Study guide: a nanobody against a Neisseria c-type cytochrome

Cys39 is the most distinctive residue of this site: it belongs to the Cys-X-X-Cys-His motif by which c-type cytochromes hold their heme. It sits on a helix of the target, a c-type cytochrome from Neisseria. Beside it on helices lie Ala34, Asn35, Met37 and Ala38, while Val47, Phe51, Val89, Pro91 and Ala92 lie in loops. Much of this surface is nonpolar, with some polar groups and exposed backbone among it.

The target sequence: MPLTAEEEAKVKAGPSKASNKEDQIKLGKAVYNANCMACHGAEGKGVEGAFPPLANSDYLKADPKRGIHAILKGLSGKITVNGKEYNSVMPAVALNDEDTANVLTYILNSFNNGGGQIHAADVAKERGK

The binder is a nanobody, a single antibody domain that mostly makes contact through three loops, CDR1, CDR2 and CDR3. Residues are numbered in order along each chain, not by an antibody scheme.

The starting binder: QVQLVETGGGLVQPGGSLKLSCAASGSDFRIFYSGWYRQAPGKQRELVATMFGDRPIISEDSVKGRFTISRDNAKNTVYLQMNSLKPEDTAVYYCNAVENSKPGELYWGQGTQVTVSS

Predicted starting complex, target first:
């Protein structure tokens, strides 16, 4: 969905707009639909045995930085999500820091994950490690 | 309904090559994610390679440098090029795929046998 002029101006304002969770959720939904939805589903339910759920995810709730690391570095090896094991590979997703922050903020607030906000600076810090 | 069909398997001598194809049927199917898996007798199915969008990834260390995954969007087909084949590569090879118009649905092929033997 295209942004209104007000929403576009808020996105372009830089660091101060990084605290605007509502704008991040709107932008993050577009990022989710383009990059995540095919595998994880429109409601974040994943595919049992193949792609873990992002909705009501004990894995993400325990440490939202896991979402940053999954996007930046990919995820491989065995993990347990909501009591089920997944041993698949999620490749790194080529998103910039802003899009990464927006999509993770969307996921945290849209799939019964208890809320939260990820800023582009948080992503930049993890990318530099 | 989408169907995936693997082709290109067969018997080959050690050191030989095969190119597997995973073709998707259906007029509106557009691959977003696809993977090649293999299952040797008595073993668990294992991920070999992934095509994520246009990004190829080799997941199995023992095949790095020998296997290449690629795609042809016009033919709606994903390929696994297997070079320098070894007896331990003997397995049934399966492809799977996810497509953008059916989010959260994963489709599997029926598999193609690869046998590496002298």
């Amino acid at each position: 969905m295209p942004l209104t002029a007000e929403e576009e101006a808020k996105v372009k304002a830089g660091p101060s707009k990084a605290s605007n969770k509502e704008d991040q959720i709107k932008l993050g939904k577009a990022v989710y639909n383009a990059n995540c939805m095919a595998c994880h589903g429109a409601e974040g339910k994943g595919v049992e045995g193949a792609f873990p759920p992002l909705a009501n995810s004990d894995y993400l709730k325990a440490d939202p930085k896991r979402g940053i690391h999954a996007i930046l570095k990919g995820l491989s090896g065995k993990i347990t999500v909501n009591g089920k094991e997944y041993n698949s590979v999620m490749p790194a997703v080529a998103l910039n820091d802003e899009d990464t922050a927006n999509v993770l903020t969307y996921i945290l607030n849209s799939f019964n994950n208890g809320g939260g906000q990820i800023h582009a600076a948080d992503v930049a810090k993890e990318r530099g490690k | 309904q989408v169907q995936l069909v693997e082709t290109g398997g067969g018997l080959v001598q050690p050191g030989g090559s095969l190119k597997l194809s995973c073709a998707a049927s259906g007029s509106d199917f557009r691959i977003f994610y696809s993977g090649w898996y293999r299952q040797a007798p008595g073993k668990q199915r294992e991920l070999v390679a992934t095509m994520f969008g246009d990004r190829p990834i080799i997941s199995e260390d023992s095949v790095k440098g020998r296997f290449t995954i690629s795609r042809d969007n016009a033919k709606n087909t994903v390929y696994l090029q297997m070079n320098s084949l070894k007896p331990e590569d003997t397995a049934v090879y399966y492809c799977n795929a996810v497509e953008n118009s059916k989010p959260g649905e994963l489709y599997w092929g029926q598999g193609t046998q690869v046998t590496v033997s002298s």

All structures and outcomes here are computed, not measured, and real binding may differ. In the starting model, binder Phe32 and Tyr33 (CDR1) lie against Cys39, Phe52 and Ile57 (CDR2) against Pro91, and Val98 and Leu106 (CDR3) against Phe51. Each step tests one or two changes on the incumbent, the best design so far, and a design that comes out ahead replaces it.

What happens when Glu105, in CDR3 of the binder, changes to Arg, swapping a negative charge for a positive one?

Result: Predicted binding is weaker, and the starting design stays the incumbent. Glu105 has no lasting contact with the target, and the model cannot place Arg105 reliably. The contacts therefore do not explain the drop.

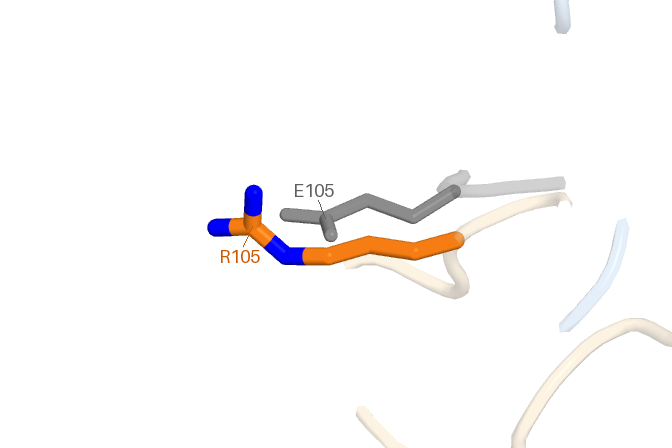
Glu105 to Arg laid onto the earlier design's pose, old side chain gray and new one orange, with no target residue close enough to draw. Each close-up shows one of several predicted models, with close polar atoms joined by dashes; the text goes by what most predictions agree on, which may be fewer bonds.

In CDR2, Gly53 to Arg and Asp54 to Glu are made together. What does a long, positively charged side chain do in place of none, next to a slightly longer acid?

Result: The pair is predicted to boost binding by a large margin and becomes the incumbent. Gly53 touches nothing steadily, whereas Arg53 lies against target Asn35, hydrogen-bonds to it, and hydrogen-bonds to the backbone of Ala34. Position 54 has no steady contact before or after. Tyr33 also gains a hydrogen bond to the backbone of Val89, and Pro103 now meets Gly41. Arg53's reach and polarity probably help, though the pair is not tested apart.

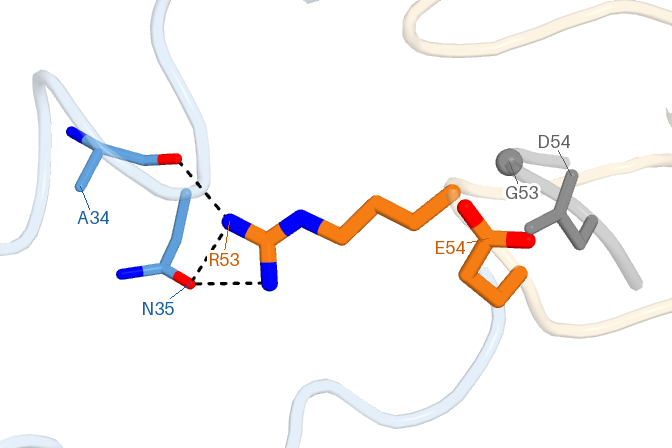
Gly53 to Arg and Asp54 to Glu, with target Ala34 and Asn35.

Two CDR3 positions change next: Gly104 to Lys and Leu106 to Met. Can this loop take a long charged side chain and a more flexible nonpolar one?

Result: Predicted binding is far weaker, so the incumbent stays. Gly104 pairs backbone to backbone with target Ala38, and Leu106 fills a nonpolar spot by Val47 and Phe51. Neither replacement has a dependable position in the model. Lysine's added bulk is a likely problem, but the step cannot divide the blame.

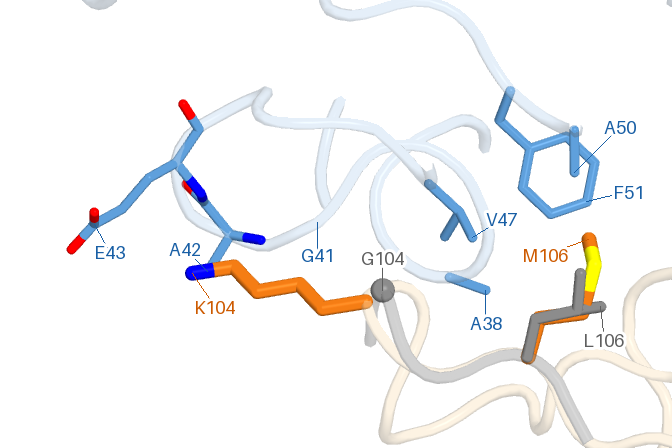
Gly104 to Lys and Leu106 to Met laid onto the earlier design's pose, with target residues including Ala38, Val47 and Phe51.

In CDR1, Phe32 to Leu removes an aromatic ring, and Tyr33 to Phe removes only a hydroxyl. How does the pair fare?

Result: It is inferior by the score, and the incumbent stays. Phe32 lies against Asn35, Ala38 and Cys39; Leu32 only grazes Ala38. Phe33 keeps Tyr33's contacts with Cys39 and Phe51 but lacks its hydrogen bond to the backbone of Val89, as expected without the hydroxyl. Phe52 also leaves Val93, and Pro103 leaves Gly41. Which change costs more is unknown.

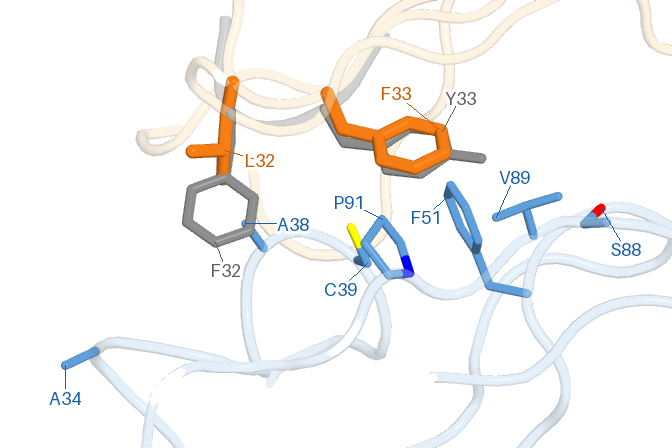
Phe32 to Leu and Tyr33 to Phe, with target residues including Ala38, Cys39, Phe51 and Val89.

Leu106 to Phe, made alone, puts an aromatic ring where CDR3 meets Val47 and Phe51. Does the larger nonpolar group suit the spot?

Result: It is predicted to weaken binding severely, and the incumbent stays. Leu106 lies snugly against both target residues, but Phe106 has no placement the model trusts. Since both side chains are nonpolar, the ring's greater size is the likelier difficulty.

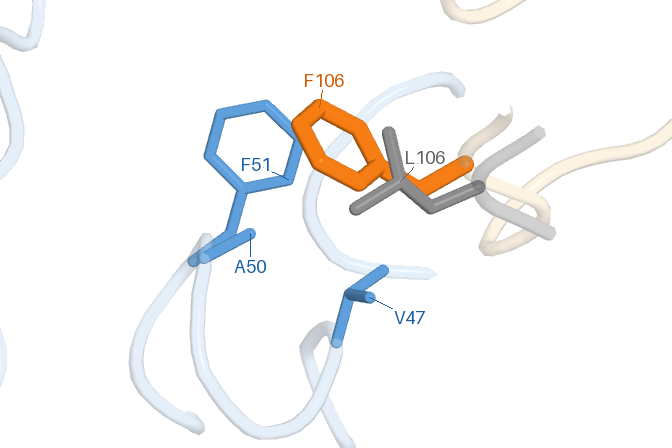
Leu106 to Phe, with target Val47, Ala50 and Phe51.

Phe52 to Leu, in CDR2, and Pro103 to Met, in CDR3, come as a pair. What if an aromatic ring and a compact proline both give way to flexible nonpolar side chains?

Result: Affinity is expected to fall sharply, and the incumbent stays. Phe52 rests on Pro91 and Val93, and Pro103 on Met37 and Gly41. Neither new side chain is placed with confidence. Losing the flat ring and the compact proline may both matter, but they are not separated here.

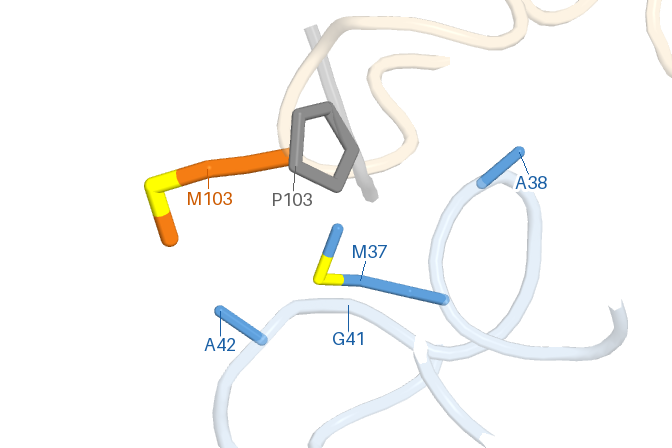
Pro103 to Met laid onto the earlier design's pose, with target Met37, Ala38, Gly41 and Ala42.

CDR2 now takes Phe52 to Trp, a larger aromatic, together with Arg53 to Gln, which stays polar but is shorter and uncharged. What follows?

Result: The pair is far inferior by the score, leaving the incumbent in place. Trp52 keeps the contacts with Pro91 and Val93. Gln53, however, holds nothing steadily, so Arg53's hydrogen bonds to Asn35 and the Ala34 backbone are gone. Phe32 also leaves Asn35 and Cys39, and Pro103 leaves Gly41. The shorter side chain at 53 is a plausible cause, not an isolated one.

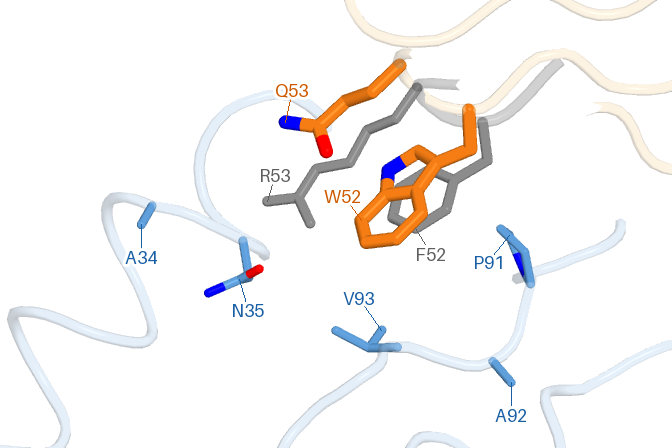
Phe52 to Trp and Arg53 to Gln, with target residues including Asn35, Pro91 and Val93.

Consider Phe52 to Tyr, adding a hydroxyl, with Ser59 to Arg, adding length and charge at the edge of CDR2. Does extra reach help?

Result: The two are predicted to diminish binding, and the incumbent stays. Tyr52 keeps Pro91 and Val93 and adds a hydrogen bond to the backbone of Asn35, while Arg59 rests on Val89, which Ser59 hardly meets. Against that, Phe32 leaves Cys39 and Tyr33 loses its bond to the Val89 backbone. With gains and losses side by side, the contacts do not settle the reason.

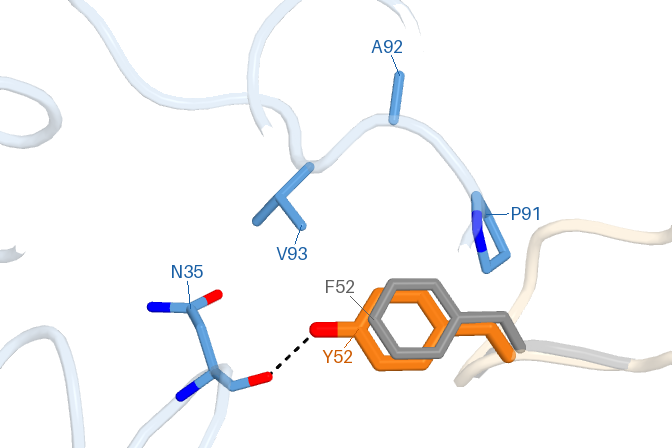
Phe52 to Tyr, with target Asn35, Pro91, Ala92 and Val93.

Pro103 to Arg is made alone. How does a long, charged side chain do beside Met37 and Gly41?

Result: Predicted binding is much weaker, and the incumbent stays. Proline's contacts with those two residues are not replaced by any reliably modelled position for Arg103. Its charge and size probably fit poorly beside the nonpolar Met37.

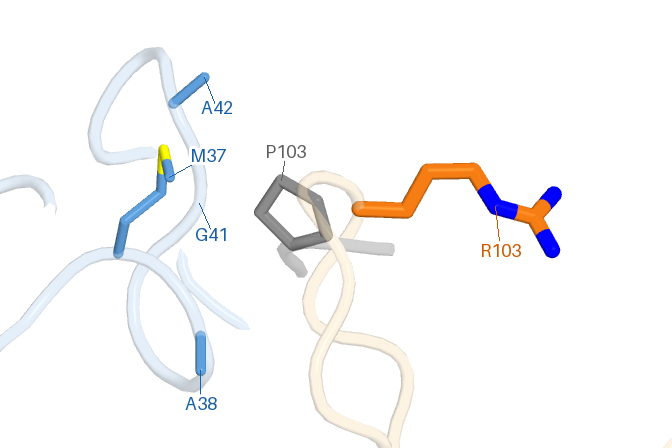
Pro103 to Arg, with target Met37, Ala38, Gly41 and Ala42.

Tyr33 to Ile, in CDR1, joins Leu106 to Met, in CDR3. Can aliphatic side chains serve at both places?

Result: The pair is expected to reduce affinity greatly, so the incumbent stays. Tyr33 offers a ring to Cys39 and Phe51 and a hydrogen bond to the Val89 backbone; Leu106 covers Val47 and Phe51. Both replacements lack a trustworthy placement. Isoleucine has neither ring nor hydroxyl, which may contribute, but the changes are not tested separately.

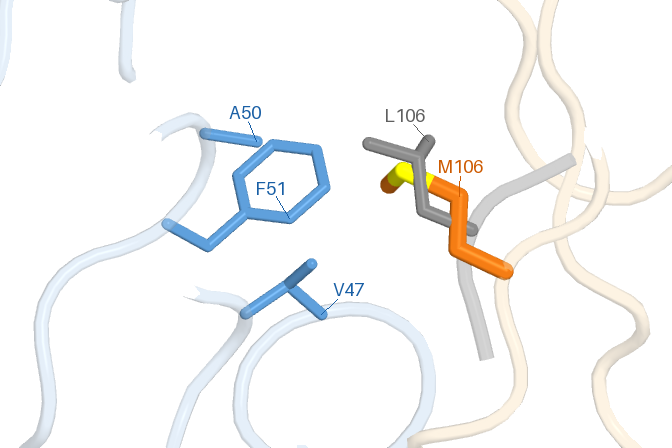
Leu106 to Met, with target Val47, Ala50 and Phe51.

Tyr33 to Leu comes with Arg53 to His. Do a smaller nonpolar group and a shorter, ring-shaped polar one keep the interface?

Result: This too is predicted to weaken binding by a wide margin, and the incumbent stays. Leu33 shifts to Pro91, abandoning Cys39, Phe51 and the Val89 backbone. His53 makes no steady contact, so Arg53's links to Asn35 and Ala34 vanish, and Pro103 leaves Gly41. Histidine's shorter reach is a reasonable partial explanation; the share of each change is unknown.

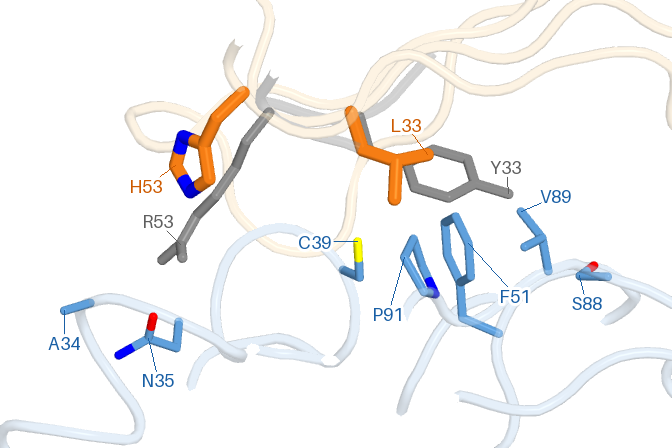
Tyr33 to Leu and Arg53 to His, with target residues including Asn35, Cys39, Phe51 and Pro91.

Gly104 to Asp, alone, gives this CDR3 glycine a small, negatively charged side chain. Is there space for it?

Result: By the score it is far inferior, and the incumbent stays. Gly104 pairs through its backbone with the backbone of Ala38, and Asp104 has no position the model supports. Any side chain adds bulk that glycine lacks, which probably disturbs this close approach.

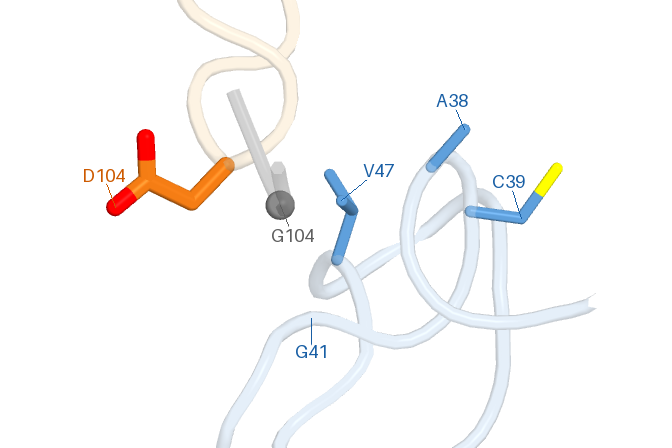
Gly104 to Asp, with target Ala38, Cys39, Gly41 and Val47.

Phe32 to Glu, in CDR1, trades a ring for a negative charge, while Glu99 to Phe, in CDR3, does the reverse. What does the exchange do?

Result: Predicted binding is stronger, and this design becomes the incumbent. Yet the listed contacts shrink: Glu32 keeps Ala38 but not Asn35 or Cys39, Phe99 grazes Ala38 just as Glu99 did, and Pro103 leaves Gly41. The contacts do not explain the gain, and neither change can claim it alone.

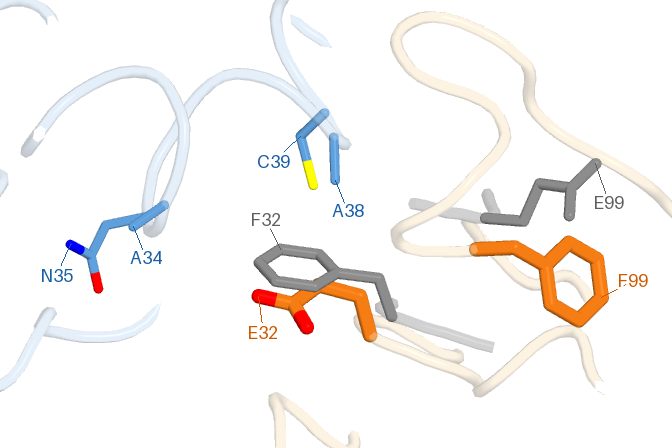
Phe32 to Glu and Glu99 to Phe, with target Ala34, Asn35, Ala38 and Cys39.

Arg53 to Pro and Glu105 to Thr are paired. What if CDR2 swaps its long charged side chain for a short rigid one, and CDR3 loses an acid?

Result: The pair is predicted to diminish binding drastically, and the incumbent stays. Arg53 bonds to Asn35 and the Ala34 backbone despite having the like-charged Lys10 nearby, whereas Glu105 only skims Ala38 and Val47. Neither new residue is confidently placed. Proline's side chain cannot form hydrogen bonds, a likely part of the loss, though Thr105 may add to it.

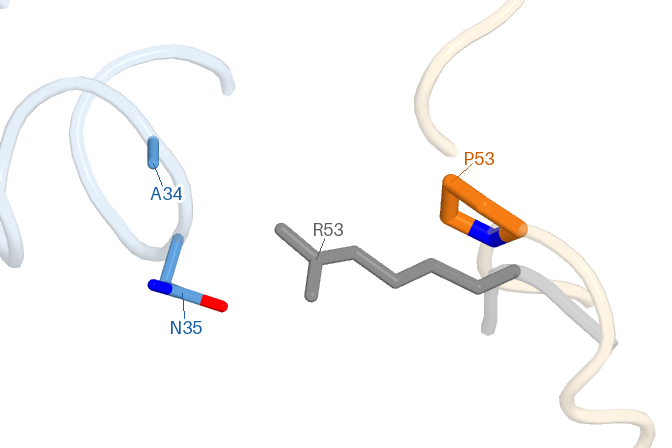
Arg53 to Pro, with target Ala34 and Asn35.

Pro103 to Ser, alone, leaves a small polar side chain facing Met37. Is small enough?

Result: No; affinity is expected to drop heavily, and the incumbent stays. Pro103 rests on Met37, while Ser103 has no steady contact. Serine offers less nonpolar surface, which probably matters here.

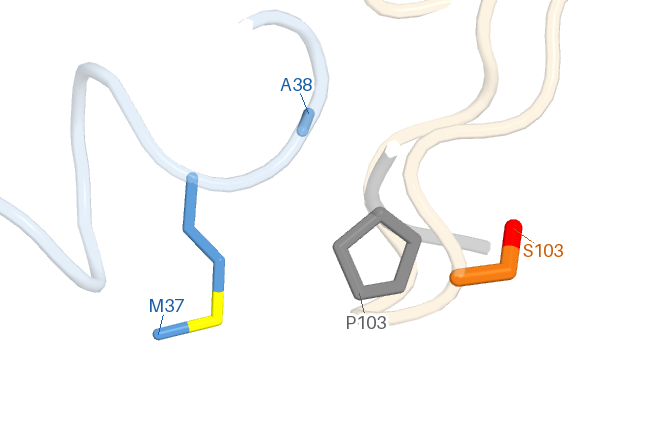
Pro103 to Ser, with target Met37 and Ala38.

Thr50 to Leu, alone, makes a CDR2 position larger and fully nonpolar. What does that do near Val89 and Pro91?

Result: It is predicted to strengthen binding, and the design becomes the incumbent. Thr50 merely brushes Val89 and Pro91; Leu50 settles firmly on Val89. Tyr33 loses its hydrogen bond to the Val89 backbone, yet the score still rises. Added nonpolar contact is the likely benefit.

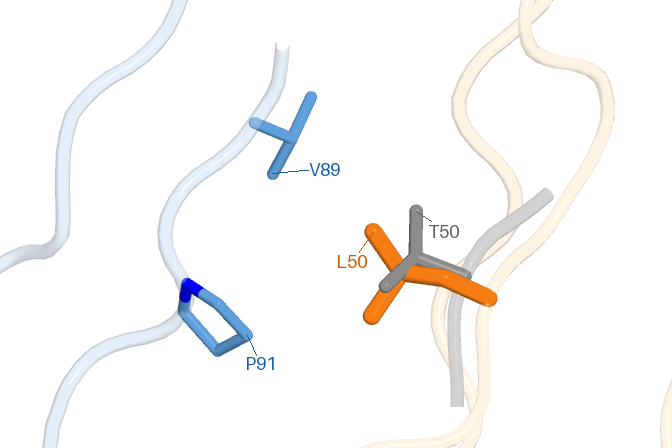
Thr50 to Leu, with target Val89 and Pro91.

The incumbent after this step is the best design overall, predicted to bind far more strongly than the start. It carries Phe32 to Glu, Thr50 to Leu, Gly53 to Arg, Asp54 to Glu and Glu99 to Phe.

The final binder: QVQLVETGGGLVQPGGSLKLSCAASGSDFRIEYSGWYRQAPGKQRELVALMFRERPIISEDSVKGRFTISRDNAKNTVYLQMNSLKPEDTAVYYCNAVFNSKPGELYWGQGTQVTVSS

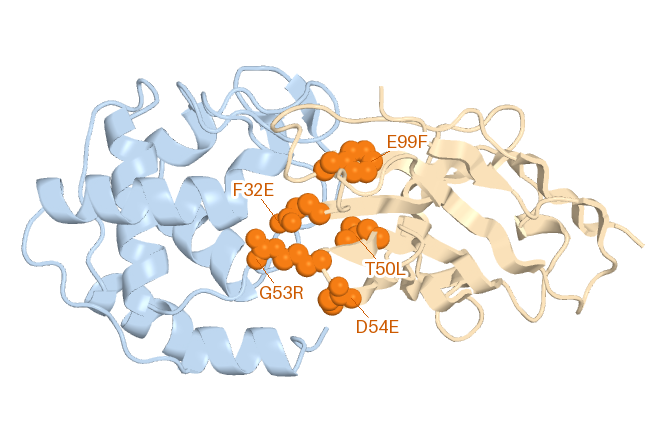
The whole final complex, target pale blue and binder pale orange, with side chains that differ from the start as orange spheres.

What does this target want from a binder? The predictions favor a compact CDR3: proline at 103 against Met37, glycine at 104 pairing with the Ala38 backbone, and leucine at 106 between Val47 and Phe51. Single changes at each of these three positions cost heavily, so avoid bulk or charge at 104, a larger ring at 106, and arginine or serine at 103.

In CDR2, they favor a long, positively charged, hydrogen-bonding side chain at 53 for Asn35 and the Ala34 backbone. Gln, His and Pro all do much worse there, though always alongside another change. A nonpolar leucine at 50 suits Val89. Phenylalanine at 52 remains the best choice seen for Pro91 and Val93, but its replacements were never tested alone. Arg55, never varied, forms a salt bridge with Glu7 and a hydrogen bond to the Ala92 backbone in the final model, so it looks worth keeping.

In CDR1, tyrosine at 33 is favored beside Cys39 and Phe51. Its hydrogen bond to Val89 seems dispensable, since the best design lacks it. Position 32 is less clear: glutamate there does well only together with Phe99, for reasons the contacts do not show. The broader lesson is to match nonpolar surface with well-fitted nonpolar side chains, reach polar groups with arginine, and remember that more contacts do not always mean a better prediction.